A nanobody against a cyclodeaminase/cyclohydrolase domain-containing protein

The starting design is a nanobody that rests its CDR2 and CDR3 loops on a largely helical surface of a cyclodeaminase/cyclohydrolase domain-containing protein from Planctomycetota. All structures and effects on binding described here are computed, and none has been tested by experiment.

Target sequence: MRQNTLEQFCEKLSAKTPTPGGGSVAALSGALACSLGSMVARFSKDDSTAERWDKRRNRFLDLILEDSQAYDGVSAVFKLAKEDPARPGRMQEALLKAAQPPAEGLRLIASFIAELAEFAPKAKGSVASDLAVSAYQSEAAGRGFLLNVRANTSMLKDKAVGAPLEAEAAKNLEALLAGTKRVREVVNG

Starting nanobody, numbered sequentially along the chain: QVQLQESGGGLVQAGGSLRLSCAASGGTSSFAAMGWFRQAPGKEREFVAASVKYLGRTYYADSVRGRFTISRDNAKNTVYLEMNSLKPEDTAVYYCAAPEDLDFGPEEPSYYDFWGQGTQVTVSS

A model of the two together, with the target as the first chain:
Amino acid sequence: MRQNTLEQFCEKLSAKTPTPGGGSVAALSGALACSLGSMVARFSKDDSTAERWDKRRNRFLDLILEDSQAYDGVSAVFKLAKEDPARPGRMQEALLKAAQPPAEGLRLIASFIAELAEFAPKAKGSVASDLAVSAYQSEAAGRGFLLNVRANTSMLKDKAVGAPLEAEAAKNLEALLAGTKRVREVVNG
Amino acid sequence: QVQLQESGGGLVQAGGSLRLSCAASGGTSSFAAMGWFRQAPGKEREFVAASVKYLGRTYYADSVRGRFTISRDNAKNTVYLEMNSLKPEDTAVYYCAAPEDLDFGPEEPSYYDFWGQGTQVTVSS
């Protein structure tokens, strides 16, 4: 998936197949947001910030595959026979594991937007619109990640197991939305 | 208690279409999955299709893939089976089912705890 051309990824995404799906799209949006951030940082002569955001971009690119792998883990358990000795408890384990990539993605994008908002005043001029695009991509990523956290945690039998991830994800989305607003205000002001 | 009620069965000519509905009432307001199974005379009950709440995924038996479409209306707690390009071998009683447990397998009938009474689908040549 990370090695696909854009066309190949979009073709796979639009096919009648379970992966890639919305979680992979959220991760791609995070990678695009960070890429725009790195570009803006380089135009502003802040190479150390650009390199930090390049590493974050690369982590989002890895999350594209990890989302598909987590789904494959859940899907594999769905196919086990009820009497299969590997079956007991496997669904709950797979669901909790599958919630981790989107939870990490949301943490990463919330942190990114906070850094972008701090950076935005330095980036006046010709690249200001790219900051706004980065903020819109960040919001899309975060909202997509929250949906995927909840898709997995809603199927957990013991709600106390999922509650910390859900609470953290909601808090990070709230912080993300506040940060995107701050970036847009700097760009428009 | 949970009750599942199928509707929409009937007689149709080969190549025709039917739409089955299954409404759930009583007990829980949301199931982790809702599935369709069928049983032809003298045959074992077999999996047809399932709609799983997890990421909105759907599962189909190979014999119906591309011809049947399952969909779910969560607000009405109803699952639908759109059956196109029907063949005489699709003739069966169609059953709606739902699991009680969140830890289930969508294609395995033994995971399904609640079953409807069934609706007859007859495809004539």
């Amino acid at each position: 998936m990370r090695q696909n051309t854009l066309e190949q990824f979009c073709e796979k995404l639009s096919a009648k197949t379970p992966t890639p799906g919305g979680g992979s799209v959220a991760a791609l949006s995070g990678a695009l947001a960070c890429s725009l951030g790195s570009m803006v940082a380089r135009f502003s002569k802040d190479d150390s910030t650009a390199e930090r955001w390049d590493k974050r971009r690369n982590r989002f690119l890895d999350l594209i595959l990890e989302d598909s792998q987590a789904y494959d883990g859940v899907s594999a358990v769905f196919k086990l026979a009820k009497e299969d000795p590997a079956r007991p408890g496997r669904m709950q384990e797979a669901l909790l594991k599958a919630a981790q990539p989107p939870a990490e993605g949301l943490r990463l994008i919330a942190s990114f937007i906070a850094e972008l908002a701090e950076f935005a005043p330095k980036a006046k001029g010709s690249v200001a619109s790219d900051l706004a695009v980065s903020a819109y991509q960040s919001e899309a990523a975060g909202r997509g990640f929250l949906l995927n956290v909840r898709a997995n945690t809603s199927m957990l039998k013991d709600k106390a197991v999922g509650a910390p991830l859900e609470a953290e994800a909601a808090k990070n989305l709230e912080a993300l939305l506040a940060g995107t607003k701050r970036v847009r205000e700097v760009v428009n002001g | 208690q949970v009750q599942l009620q199928e509707s929409g069965g009937g007689l149709v000519q080969a190549g025709g279409s039917l739409r089955l509905s299954c409404a759930a009432s009583g007990g829980t307001s949301s199931f982790a999955a809702m599935g369709w199974f069928r049983q032809a005379p003298g045959k074992e009950r077999e999996f047809v299709a399932a709609s799983v709440k997890y990421l909105g995924r759907t599962y189909y038996a190979d014999s119906v893939r591309g011809r049947f479409t399952i969909s779910r209306d969560n607000a009405k707690n109803t699952v639908y089976l759109e059956m196109n390009s029907l063949k005489p071998e699709d003739t069966a009683v169609y059953y709606c089912a739902a699991p009680e447990d969140l830890d289930f397998g969508p294609e395995e009938p033994s995971y399904y705890d609640f079953w409807g009474q069934g609706t007859q689908v007859t495809v004539s040549s």

In CDR2, Tyr54 lies among target Tyr71, Val74, Phe78, Leu95, Ala151 and Met155 and hydrogen bonds to target Asn152. The nanobody's Val52, Phe104 and Pro106 also gather around target Phe78. In CDR3, Asp101 and Asp103 form salt bridges with target Lys157 and Arg87, respectively. This is the initial working design, on which changes are made and against which they are judged until a superior design replaces it.

The first design changes arginine 57 to tryptophan and proline 106 to methionine, for a predicted loss. Arg57 had touched target Pro18 and Tyr71 and hydrogen bonded to the Pro18 backbone, while Pro106 lay against target Phe78. The variant cannot be placed reliably, so its new contacts are unknown.

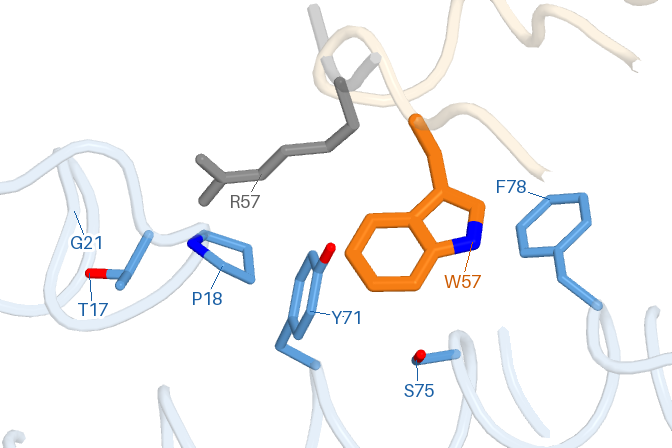
Arginine 57 (gray) to tryptophan (orange), with target residues including Pro18, Tyr71 and Phe78 in blue. These views use one predicted model apiece and draw its polar contacts as dashes; the discussion ignores those that don't recur across predictions.

Changing tyrosine 54 to phenylalanine, aspartate 103 to serine and serine 110 to alanine is predicted to impair binding. The changes remove the hydroxyl suited to bonding with target Asn152 and the charge paired with target Arg87. Either could matter, but no dependable complex emerges to distinguish them.

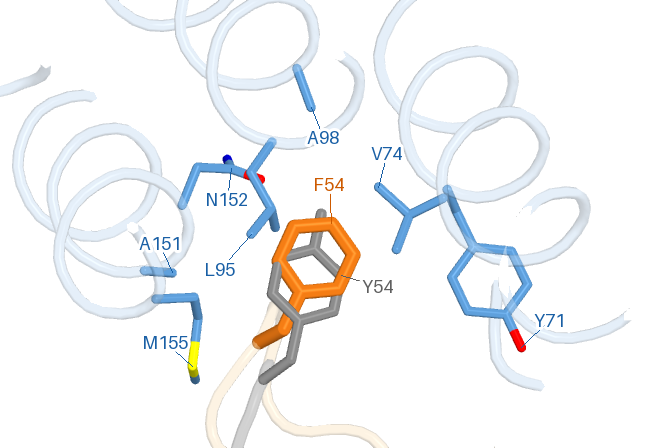
Tyrosine 54 to phenylalanine, among target Tyr71, Leu95, Asn152 and Met155.

A design with leucine 102 to glutamate, phenylalanine 104 to tyrosine and serine 110 to glutamate is inferior by the score. Leu102 had rested on target Met155 and Lys157, and Phe104 on target Phe78. Added polarity may suit these largely nonpolar contacts poorly, though the new arrangement is uncertain.

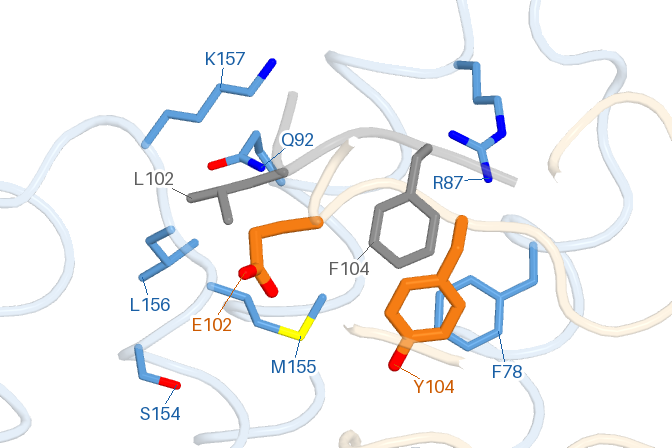
Phenylalanine 104 to tyrosine and leucine 102 to glutamate, with target Phe78, Arg87, Met155 and Lys157.

With aspartate 103 to serine alone, the modelled interaction gets weaker. Aspartate had paired with target Arg87 and touched target Met91. The variant has no reliable placement, but a short, neutral serine cannot keep a salt bridge, which suggests that the charge is useful.

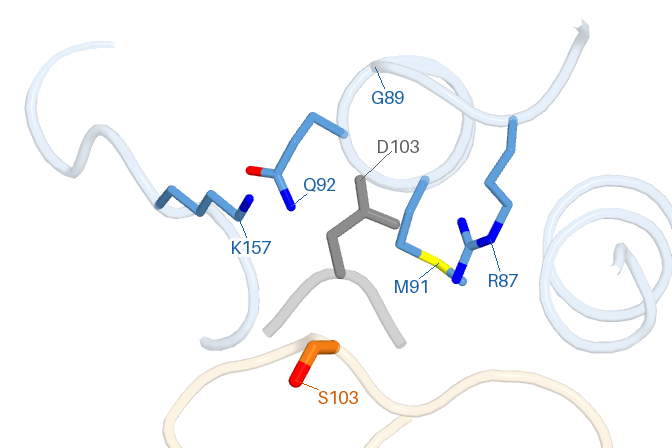
Aspartate 103 to serine, overlaid on the earlier pose beside target Arg87, Met91 and Lys157.

Changing glutamate 108 to aspartate and tyrosine 111 to phenylalanine brings a large predicted gain, and both enter the working design. Phe111 stays against target Lys82 and Arg87 but gives up tyrosine's hydrogen bonds to Arg87 and the backbone of target Ala81 and Lys82. Residue 108 merely shifts a glancing contact from Ala81 to Lys82. These contacts do not explain the gain, and neither change can be credited alone.

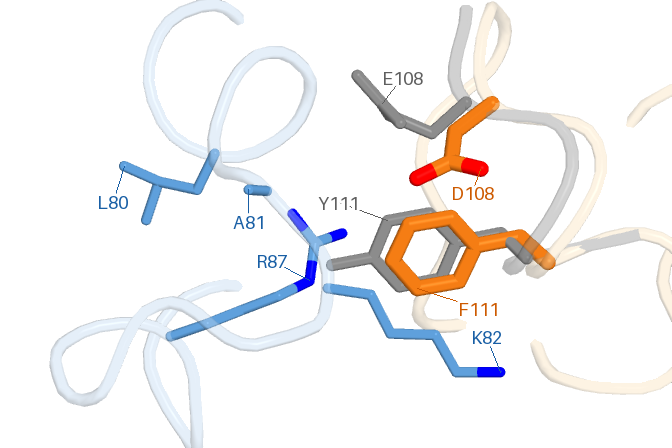
Tyrosine 111 to phenylalanine and glutamate 108 to aspartate, near target Ala81, Lys82 and Arg87.

Tyrosine 59 to phenylalanine leaves predicted binding about the same and is not kept. Tyrosine had grazed target Tyr71 and Phe78, whereas phenylalanine settles against Phe78. The hydroxyl seems dispensable, and the closer ring contact adds little in this setting.

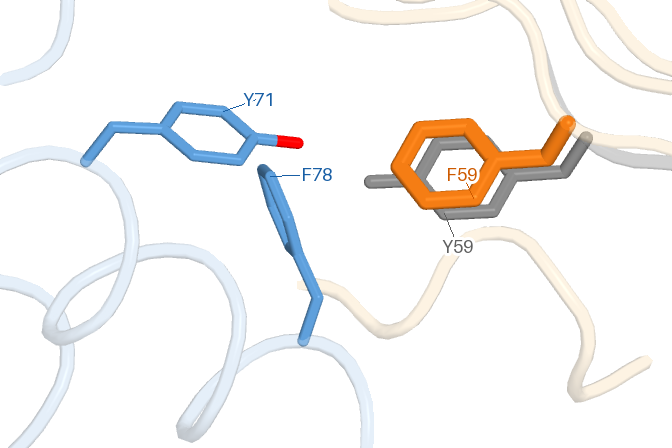
Tyrosine 59 to phenylalanine, beside target Tyr71 and Phe78.

The design with leucine 55 to isoleucine is expected to be a much weaker binder. The side chain moves from target Tyr71 to Phe78, and the nanobody's Tyr54 loses contact with both rings. Isoleucine is similarly hydrophobic but branches nearer the backbone, which may disturb the seating of CDR2.

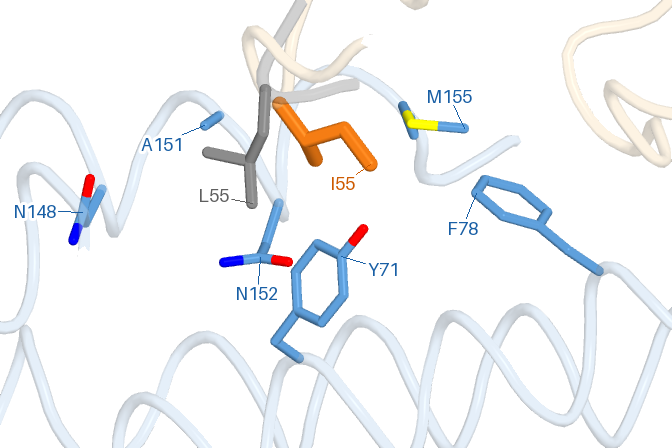
Leucine 55 to isoleucine, with target Tyr71, Phe78 and Ala151.

Pairing tyrosine 59 to phenylalanine with leucine 102 to methionine makes no clear difference by the score, so the working design stands. Phe59 only skims target Phe78, and Met102 keeps target Met155 but leaves Lys157. Tyr54 and Asp103 also part from target Ala151 and Met91, respectively, at no evident net cost.

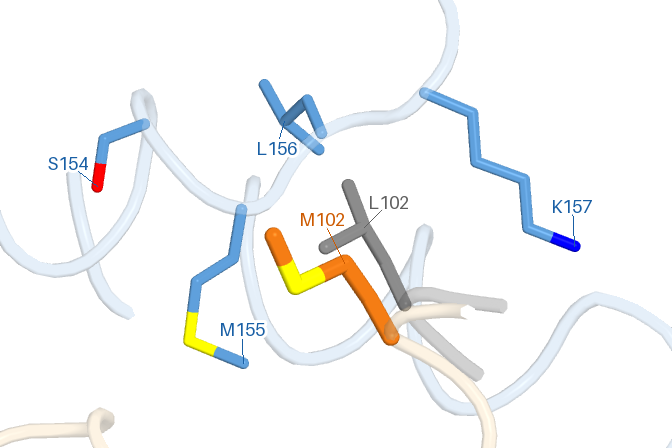
Leucine 102 to methionine, beside target Met155 and Lys157.

Together, arginine 57 to methionine, leucine 102 to methionine and proline 106 to glycine give a predicted loss. Met57 trades target Pro18 for Ser75, Gly106 largely withdraws from target Phe78, and the nanobody's Ala50 and Tyr59 close on that ring. However, Tyr54 separates from target Phe78 and Met155, and Asp101 loses its salt bridge to target Lys157, perhaps outweighing the new contacts.

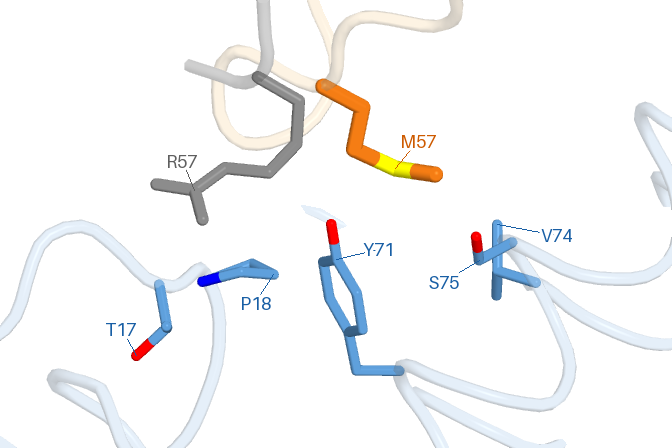
Arginine 57 to methionine, with target Pro18, Tyr71 and Ser75.

Combining arginine 57 to tyrosine with aspartate 103 to histidine is predicted to impair binding severely. Rings replace both the flexible chain on target Pro18 and Tyr71 and the acid paired with target Arg87. Losing that acid may again contribute, but the complex is too uncertain to interpret.

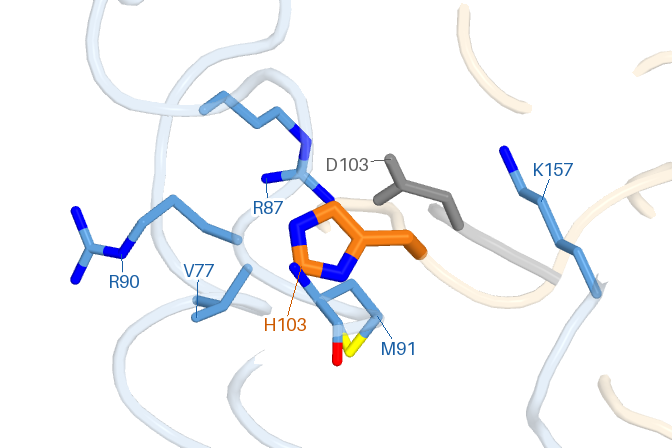
Aspartate 103 to histidine, overlaid on the earlier pose near target Arg87, Met91 and Lys157.

With arginine 57 to methionine, tyrosine 59 to phenylalanine and proline 106 to glycine, the modelled interaction gets stronger, and all three are carried forward. Met57 leaves target Pro18 to lie along Tyr71, Val74 and Ser75, while Phe59 covers target Ser75, Phe78 and Lys79. Glycine may make room around Phe78, which now meets the nanobody's Ala50 and framework Phe47. Asp103 gains a salt bridge to target Lys157, although Tyr54 loses some packing. The earlier design with Met57 and Gly106 carried Tyr59 and Met102, so the benefit appears to depend on the combination.

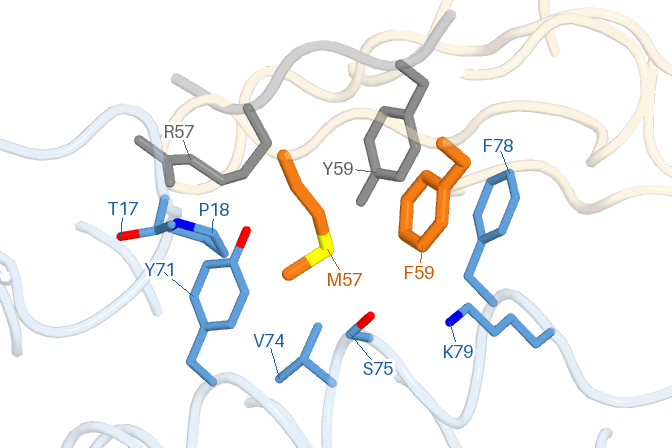
Arginine 57 to methionine and tyrosine 59 to phenylalanine, along target Tyr71, Val74, Ser75, Phe78 and Lys79.

Leucine 55 to lysine with serine 110 to glutamine is roughly neutral by the score and is set aside. Lys55 retains target Tyr71 and hydrogen bonds to target Asn148, while Gln110 bonds to target Lys82. Such bonds compete with water, and the approach of Asp108 to the similarly charged target Glu83 may offset them.

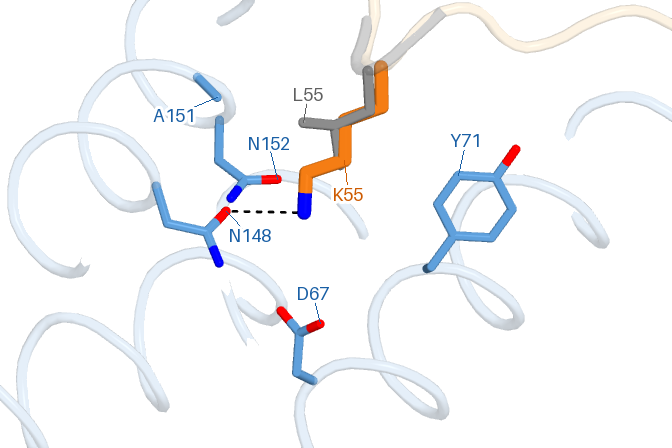
Leucine 55 to lysine, near target Tyr71 and Asn148.

On its own, leucine 102 to methionine yields a predicted loss. Both side chains touch target Met155, so the contacts offer no explanation. Methionine's flexibility may carry a cost here, although none was apparent when it accompanied Phe59 in an earlier working design.

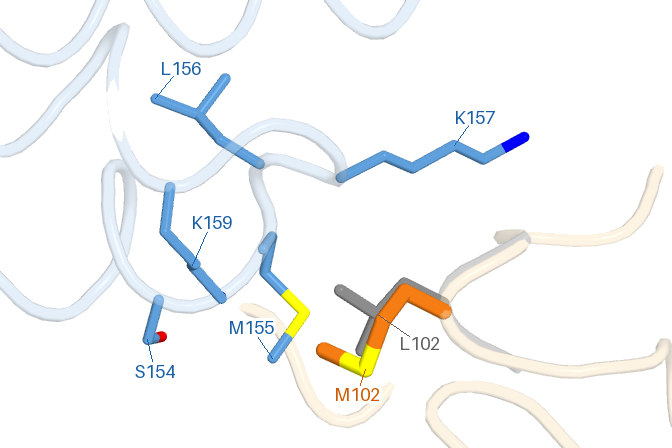
Leucine 102 to methionine, with target Met155, Lys157 and Lys159.

A design changing tyrosine 54 to asparagine, phenylalanine 59 to tyrosine and phenylalanine 104 to isoleucine is far inferior by the score. Between them, Tyr54 and Phe104 had covered target Val74, Met91, Leu95, Ala151 and Met155. Asn54 instead bonds to target Ser154, Ile104 shifts toward target Val77 and Phe78, and Tyr59 loses target Lys79. The smaller residues at 54 and 104 probably fill the hydrophobic surface less well, though no change is isolated.

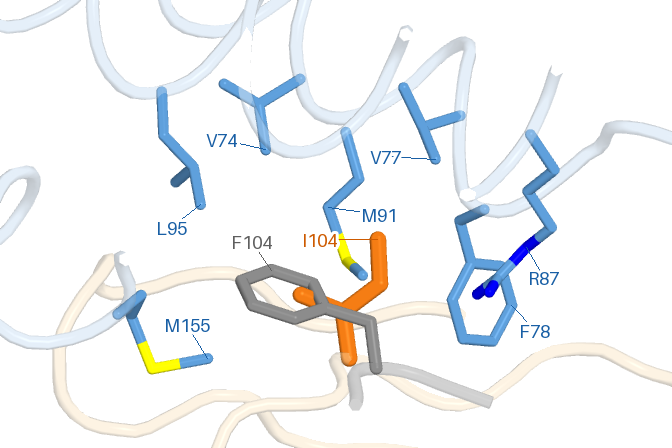
Phenylalanine 104 to isoleucine, among target Val74, Val77, Phe78, Met91 and Leu95.

Phenylalanine 111 to isoleucine produces a large predicted loss. Either residue touches target Lys82 and Arg87, but Asp103 switches from target Lys157 to Arg87, and Val52 and Phe59 lose target Phe78 and Lys79, respectively. A flat ring may fit the two long basic side chains better and thereby position the wider interface.

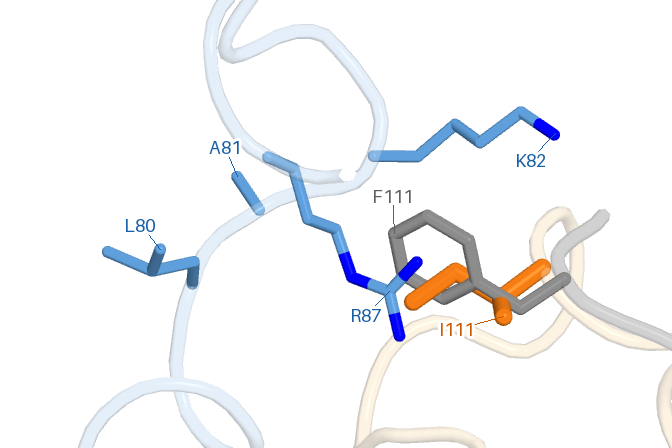
Phenylalanine 111 to isoleucine, beside target Lys82 and Arg87.

After phenylalanine 59 to leucine and aspartate 108 to serine, the nanobody is expected to be a much weaker binder. Leu59 keeps target Phe78 without reaching Ser75 or Lys79, and Ser108 lets go of target Lys82. The nanobody's Phe47, Ala50 and Glu107 also leave Phe78. New contacts by Tyr54, Leu55 and Phe104 apparently fail to compensate, and either change could be responsible.

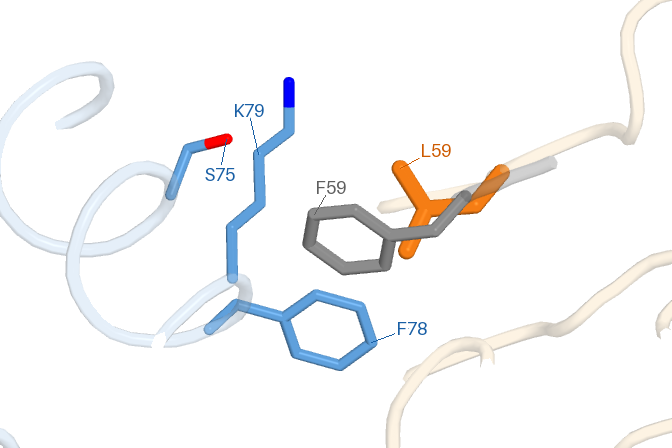
Phenylalanine 59 to leucine, with target Ser75, Phe78 and Lys79.

Phenylalanine 59 to histidine is predicted to improve binding and is kept. Histidine covers the same target Ser75, Phe78 and Lys79. Tyr54 regains target Tyr71 and Leu55 regains target Ala151, while Val52 leaves Phe78. A smaller, more polar ring may suit this partly polar patch and let CDR2 settle.

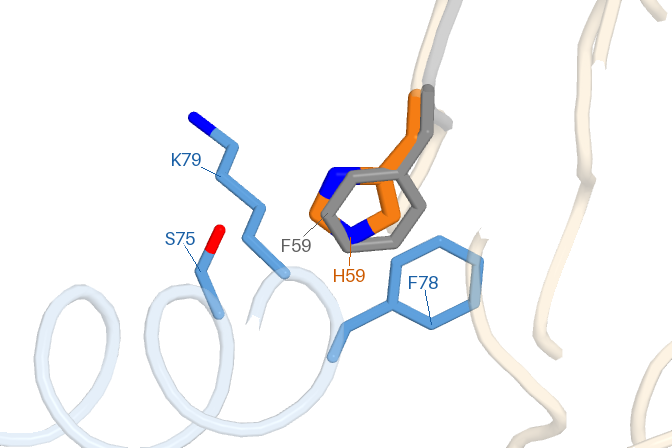
Phenylalanine 59 to histidine, with target Ser75, Phe78 and Lys79.

This last design is the best overall and far superior to the start by the score. It carries Met57, His59, Gly106, Asp108 and Phe111, and its interface is modelled with confidence.

Final sequence: QVQLQESGGGLVQAGGSLRLSCAASGGTSSFAAMGWFRQAPGKEREFVAASVKYLGMTHYADSVRGRFTISRDNAKNTVYLEMNSLKPEDTAVYYCAAPEDLDFGGEDPSFYDFWGQGTQVTVSS

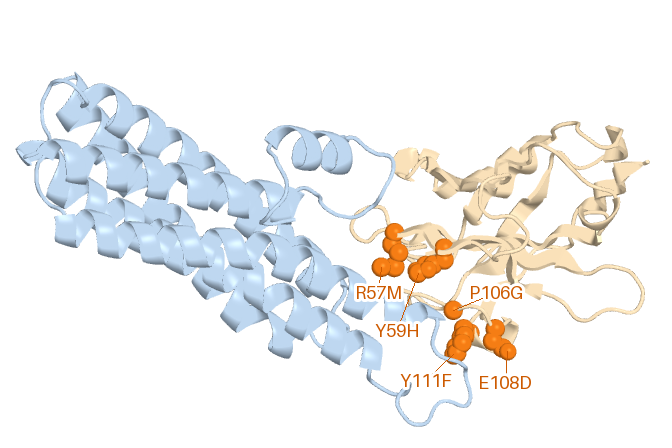
The final complex, with the target pale blue, the nanobody pale orange and the changed side chains as orange spheres.

For this target, the predictions favor a closely fitted hydrophobic center. Aromatic Tyr54 and Phe104 cover the surface around target Val74 and Leu95, with Tyr54 also bonding to target Asn152. Leu55 and Met57 lie on target Tyr71, and Leu102 on target Met155. Around target Phe78 the preferred arrangement has a compact polar ring at 59, with glycine at 106 supported only in combination.

Toward the target's basic residues, the predictions favor acids at 103 and 108, paired with Lys157 and Lys82, and phenylalanine at 111 against Lys82 and Arg87. Single changes argue against isoleucine at 55 or 111, serine at 103 and, in the later setting, methionine at 102. Extra hydrogen bonds do not assure a predicted gain, and side-chain shape appears to matter even where hydrophobic character is preserved.